Researcher: What is the target, and where does the binder sit?

Modeller: It is an ArsR family transcriptional regulator from Campylobacteraceae, possibly just one domain. A nanobody covers a mostly helical site rich in nonpolar side chains, with a polar stretch alongside. The structures and binding effects are all model predictions, and experiments might show otherwise.

Researcher: The target sequence is MVLNLTNSLQIYKKLLGEKKVEIIEFLATSPDKYGFINLTIDEICKATNSSKPTVIDTLALLRKKGVMKRIKNGVYKLTL

The starting nanobody is QVQLQESGGGLVQPGGSLTLSCAASGYTPGLKITGWFRQAPGKENEGVAAILMILGIPTYADSVKGRFTISRDNAKDTVYLRMNSLKPEDTAIYYCASLVSDVRLRTETIYWGQGTQVTVSS

In silico complex, binder last:
């Protein structure tokens, strides 16, 4: 397999699904200056043109991996 | 904005092991994929391994699969390449590189380190 950084993003899109990668990319650019993401699930769905189950699954994956905390509904923090 | 610093290269005998480190400094929002690339004399640059930083999911070139392991420590913003069962063919300059993808700005920026030499020789 030929691996370069541009191909690496496409590889992850194939492995995880394009929508999950798009949601993760959107969330990685969403923190405010204090590191909080202030977005409801519906707002994430609209911003990424994604289904609610896909957004919920993506958030759950990030929380399971320990790289995101849910502070309350509509408020998250990335722990990168 | 992002600076990458490799370390851990050196001279090792065939069958030996080395671990390379790539420490990042600076902050840039976005999706990060960090990888290792190598260039041997007279050969094209080739990708060795990459990791999706947020989830820790690795990918490998077929030539190193089973021998090399890429990992990351998000707290230290550092990526490691553990190289086992080294062969003379692994001799190269190893470069760390990071792609940062920002969907809001529609940018993909690649940051490169300066490289570290790995020599596998008896």
């Amino acid at each position: 397999m030929v691996l370069n950084l541009t191909n690496s993003l496409q590889i992850y899109k194939k492995l995880l699904g394009e929508k999950k990668v798009e949601i993760i990319e959107f969330l990685a650019t969403s923190p405010d200056k204090y590191g909080f993401i202030n977005l409801t699930i519906d707002e994430i769905c609209k911003a990424t043109n994604s289904s609610k189950p896909t957004v919920i699954d993506t958030l759950a994956l990030l929380r399971k991996k320990g790289v995101m905390k849910r502070i309350k509904n509509g408020v998250y923090k990335l722990t990168l | 904005q992002v600076q990458l610093q490799e370390s851990g290269g050196g001279l090792v005998q065939p069958g030996g092991s080395l671990t390379l480190s790539c420490a990042a400094s600076g902050y840039t929002p976005g999706l990060k994929i960090t990888g290792w690339f190598r260039q041997a004399p007279g050969k094209e640059n080739e990708g060795v391994a990459a990791i999706l930083m947020i989830l820790g999911i690795p990918t490998y070139a077929d030539s190193v699969k089973g021998r090399f392991t890429i990992s990351r420590d998000n707290a230290k913003d550092t990526v490691y390449l553990r190289m086992n069962s080294l062969k003379p063919e692994d001799t190269a300059i190893y470069y760390c590189a990071s792609l940062v993808s920002d969907v809001r700005l529609r940018t993909e920026t690649i940051y490169w380190g300066q490289g570290t030499q790995v020599t596998v020789s008896s």

How do they meet?

Modeller: Numbering runs sequentially along each chain, without an antibody scheme. The binder's CDR2 surrounds target Tyr12 and reaches Ile24, Leu61 and Leu62. CDR3 meets target Leu5, Glu25, Phe26, Thr29 and Ser30. CDR1 and the framework add contacts. Each step is compared with the best design so far.

Researcher: What does p.Gly30Leu do in the binder's CDR1?

Modeller: The predicted effect is negative. Glycine makes a backbone-to-backbone hydrogen bond with target Ala28. Leucine loses it and lies against target Ile24, Ala28, Leu62 and Leu80. The pose shifts, pulling binder Ile33 off target Leu9 and Tyr12, so there may be too little room for a side chain here.

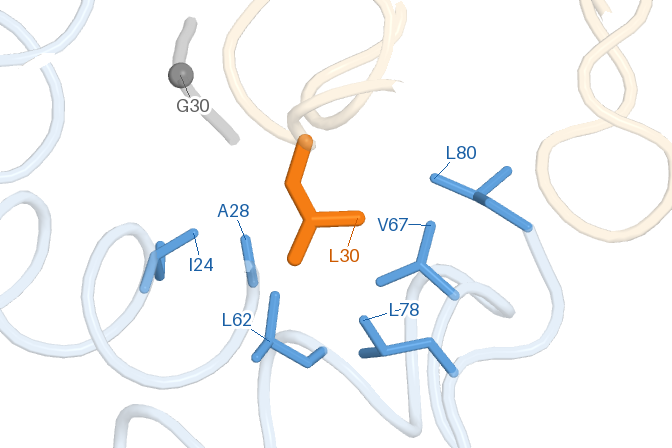
The swap p.Gly30Leu near target Ile24, Ala28, Leu62 and Leu80, with the old binder laid onto the new pose (old side chain gray, new orange, target blue). Dashes in these pictures mark polar contacts in a single prediction; a bond that most other predictions lack is treated as absent in the text.

Researcher: And p.Ile57Asn in CDR2?

Modeller: Computed binding goes down. Isoleucine rests against target Tyr12 and Leu16, and its backbone hydrogen-bonds to Tyr12. The variant cannot be placed reliably, so its contacts are unknown, but a polar amide probably suits this greasy patch poorly.

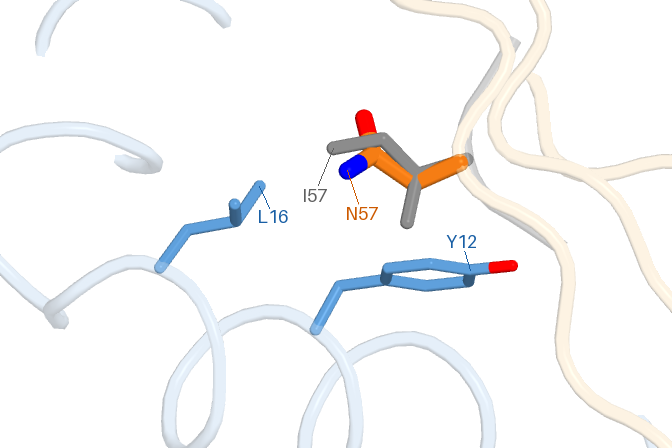
The swap p.Ile57Asn with target Tyr12 and Leu16.

Researcher: What about p.Asp102Asn in CDR3?

Modeller: That is a predicted gain, and it is kept. Aspartate lies against target Thr29, while asparagine makes a backbone hydrogen bond to target Glu25. Removing a negative charge near that glutamate probably lets the loop settle closer.

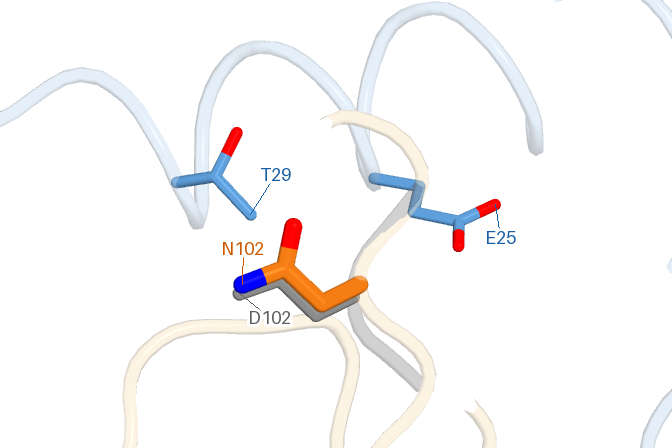
The swap p.Asp102Asn with target Glu25 and Thr29.

Researcher: How does p.Thr59Ile in CDR2 fare?

Modeller: It is predicted to be beneficial and carries forward. Threonine touches target Tyr12, and isoleucine adds Leu3 and Ile11, plausibly a better match for these nonpolar neighbours. Elsewhere, binder Ala97 meets target Leu5 and binder Arg104 bonds to the backbone of target Thr29, though binder Asn102 loses its bond to Glu25.

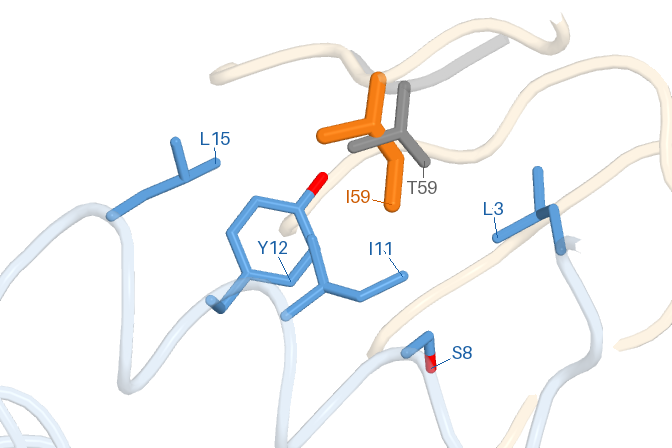
The swap p.Thr59Ile with target Leu3, Ile11 and Tyr12.

Researcher: What if p.Pro29Tyr in CDR1 comes with p.Val103Pro and p.Glu108Ser in CDR3?

Modeller: Together they give a predicted loss. Tyr29, like the proline before it, only grazes the target around Ala28 and Thr29. Pro103 keeps valine's contact with target Glu25 but loses Phe26, and Ser108 gives up a faint touch on target Leu9. Losing Phe26 may matter, but no single swap can be blamed.

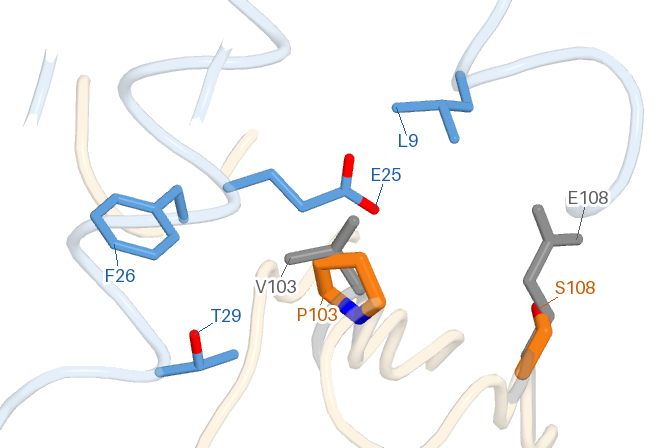
The swaps p.Val103Pro and p.Glu108Ser with target Leu9, Glu25, Phe26 and Thr29.

Researcher: And p.Leu52Ile in CDR2, with p.Ser98Glu and p.Arg104His in CDR3?

Modeller: Computed binding goes down sharply. Ile52 stays against target Tyr12 and adds Ile11, but lacks leucine's backbone bond to Tyr12. Glu98 loses serine's slight contact with target Leu5. His104 keeps target Phe26 but drops arginine's packing and hydrogen bonds at Thr29 and Ser30, perhaps for lack of reach. The effects cannot be separated.

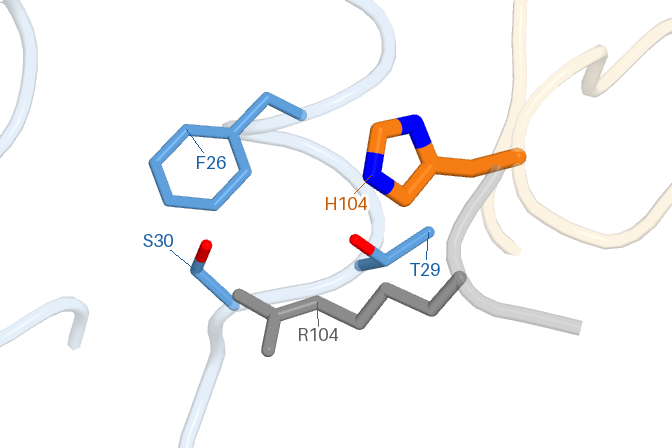
The swap p.Arg104His with target Phe26, Thr29 and Ser30.

Researcher: What does p.Val103Ile do in CDR3?

Modeller: The predicted effect is positive, so it joins the best design so far. Isoleucine keeps valine's contacts with target Glu25 and Phe26 and extends to Glu22. The backbones of binder Ile103 and Asn102 both bond to Glu25. The extra carbon seems to seat the loop more snugly.

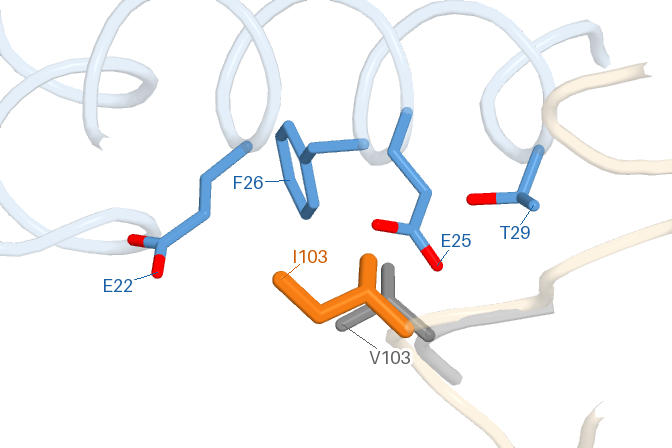
The swap p.Val103Ile with target Glu22, Glu25 and Phe26.

Researcher: And p.Ile51Val in CDR2?

Modeller: It is predicted to be neutral, and isoleucine stays. Either residue only brushes target Tyr12, so trimming a carbon probably changes little at the interface.

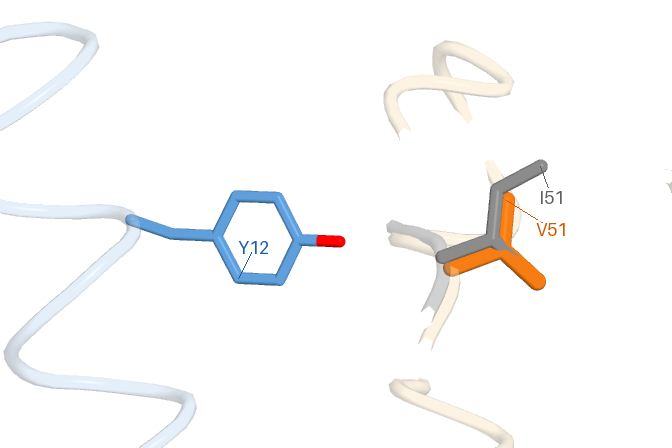
The swap p.Ile51Val with target Tyr12.

Researcher: What about p.Asn102Tyr in CDR3?

Modeller: That is a large predicted loss. Tyrosine keeps asparagine's contact with target Thr29 but loses the backbone bond to Glu25. Binder Ser101 also lets go of Glu25, Ile103 leaves target Phe26, and Arg104 stops resting on Thr29. The bulky ring appears to unsettle the whole stretch.

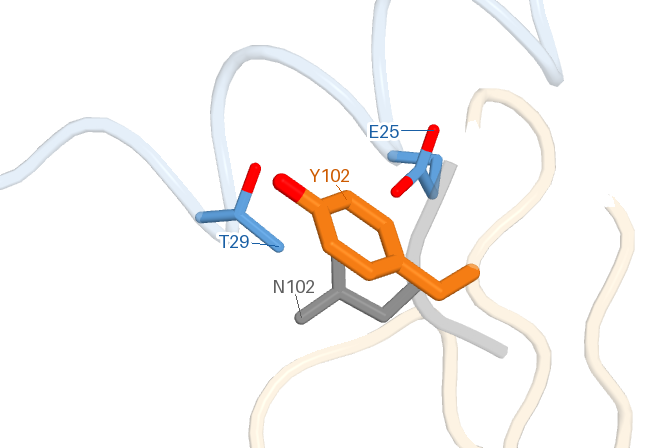
The swap p.Asn102Tyr with target Glu25 and Thr29.

Researcher: How do p.Val100Ile, p.Arg104Lys and p.Ile110Asn do together in CDR3?

Modeller: Computed binding goes up, and all three are kept. Position 100 has no lasting target contact either way. Lysine, long and positive like arginine, still spans target Phe26, Thr29 and Ser30, bonding to Ser30 and the Thr29 backbone. Asn110 touches target Leu5 as isoleucine does. Binder Trp112 now meets Leu5, and binder Ala50 replaces Ile59 against target Leu3. These contacts do not reveal which swap helps.

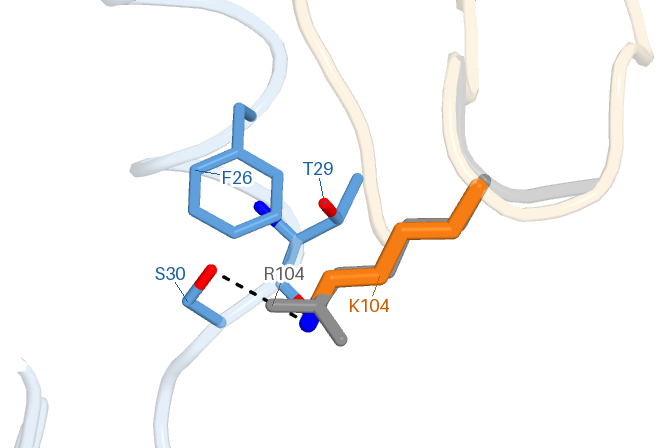
The swap p.Arg104Lys with target Phe26, Thr29 and Ser30.

Researcher: And p.Gly30Asn in CDR1?

Modeller: It is predicted to be strongly deleterious. Glycine now only skims target Ala28 and Thr29, and the asparagine variant has no trustworthy pose. Since leucine is also disfavored, the loop may need glycine's small size or backbone freedom.

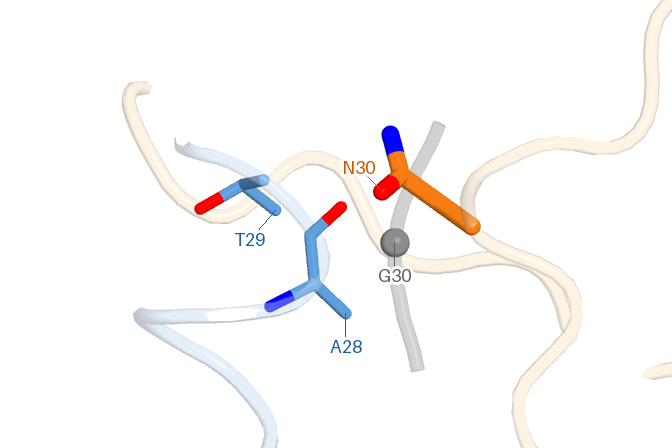
The swap p.Gly30Asn near target Ala28 and Thr29, with the variant laid onto the earlier design's pose.

Researcher: What does p.Leu52Tyr do in CDR2?

Modeller: The predicted effect is strongly negative. Tyrosine keeps leucine's packing and backbone bond at target Tyr12 and adds Leu16 and Ile24, while binder Ile54 trades target Leu62 for Leu78. The ring may crowd the loop, though the contacts do not explain so large a drop.

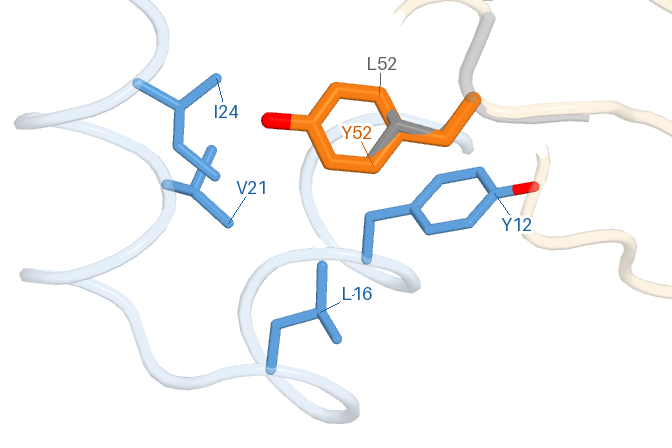
The swap p.Leu52Tyr with target Tyr12, Leu16 and Ile24.

Researcher: And p.Ile57Val in CDR2?

Modeller: It is predicted to be harmless but no better, so isoleucine remains. Valine keeps the packing and backbone bond at target Tyr12 but loses Leu16, while binder Leu55 picks up target Ile24. Given the asparagine result, nonpolar character seems to matter more here than length.

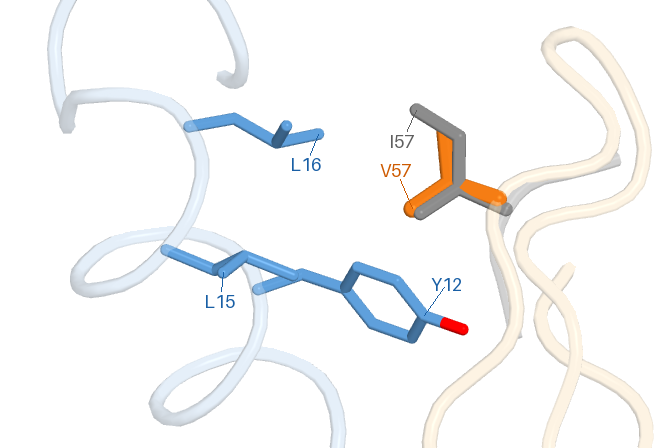
The swap p.Ile57Val with target Tyr12, Leu15 and Leu16.

Researcher: What about p.Leu99Phe in CDR3?

Modeller: Computed binding goes down. Leucine sits against target Leu5, and phenylalanine touches both Leu5 and Leu9. The contacts give no clear reason, though the rigid ring may fit less comfortably.

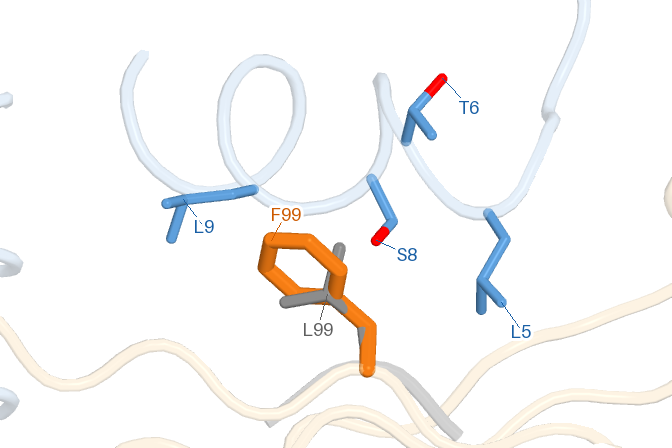
The swap p.Leu99Phe with target Leu5 and Leu9.

Researcher: And p.Asn102Asp, restoring the starting residue in CDR3?

Modeller: That is predicted to be harmful. Aspartate keeps the contact with target Thr29 but loses the backbone bond to Glu25. This mirrors the forward swap and supports the idea of repulsion between the two acids.

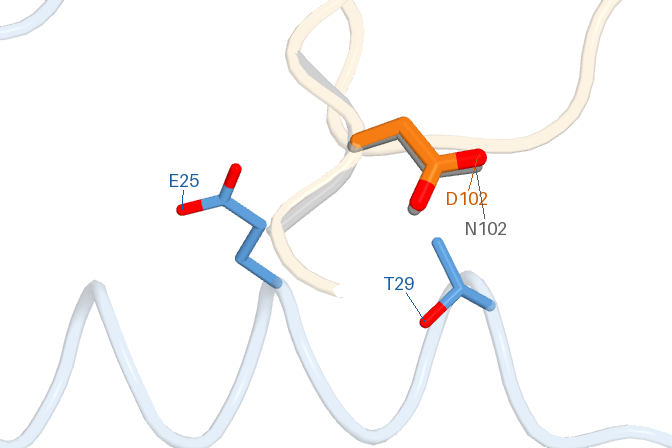
The swap p.Asn102Asp with target Glu25 and Thr29.

Researcher: How does p.Ala97Met fare at the base of CDR3?

Modeller: It brings a large predicted loss. Methionine touches target Leu5 as alanine does, but binder Trp112 loses Leu5 and binder Ala50 loses target Leu3. Binder Ile59 and Asp62 gain target Leu3 and Met1 respectively, apparently without compensating. The longer side chain probably crowds this corner.

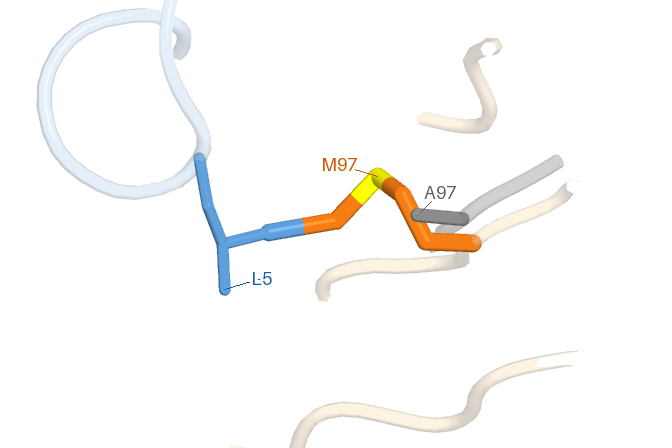
The swap p.Ala97Met with target Leu5.

Researcher: Which design is best overall?

Modeller: The one carrying p.Thr59Ile, p.Val100Ile, p.Asp102Asn, p.Val103Ile, p.Arg104Lys and p.Ile110Asn. It shows a large predicted gain over the start, with a confidently modelled interface.

Its sequence is QVQLQESGGGLVQPGGSLTLSCAASGYTPGLKITGWFRQAPGKENEGVAAILMILGIPIYADSVKGRFTISRDNAKDTVYLRMNSLKPEDTAIYYCASLISNIKLRTETNYWGQGTQVTVSS

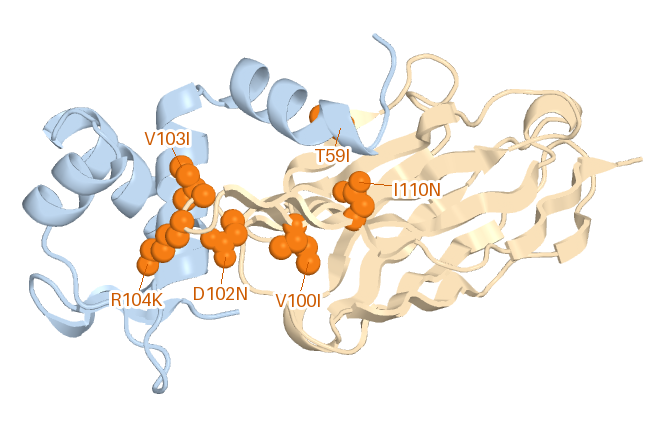
The whole final complex, with the target pale blue, the binder pale orange and side chains that differ from the start as orange spheres.

Researcher: What does this target want from a binder?

Modeller: The predictions favor aliphatic side chains around target Tyr12: leucine at binder position 52, isoleucine or valine at 57, and isoleucine at 59. Binder Ile33, Ile54 and Leu55 extend that nonpolar surface, though no step varies them. Against target Leu5, the binder's Ala97 and Leu99 do better than larger replacements.

Along target Glu25 to Ser30, the predictions favor a small uncharged residue such as asparagine at binder 102 and isoleucine at 103, both offering their backbones to Glu25. A long, positive side chain seems to suit 104, though that is only tested in combination.

They disfavor replacing binder Gly30, asparagine at 57, an acid at 102, methionine at 97, and aromatic rings at 52, 99 or 102. Touching more of this target helps predicted binding only when the side chain appears to fit the space available.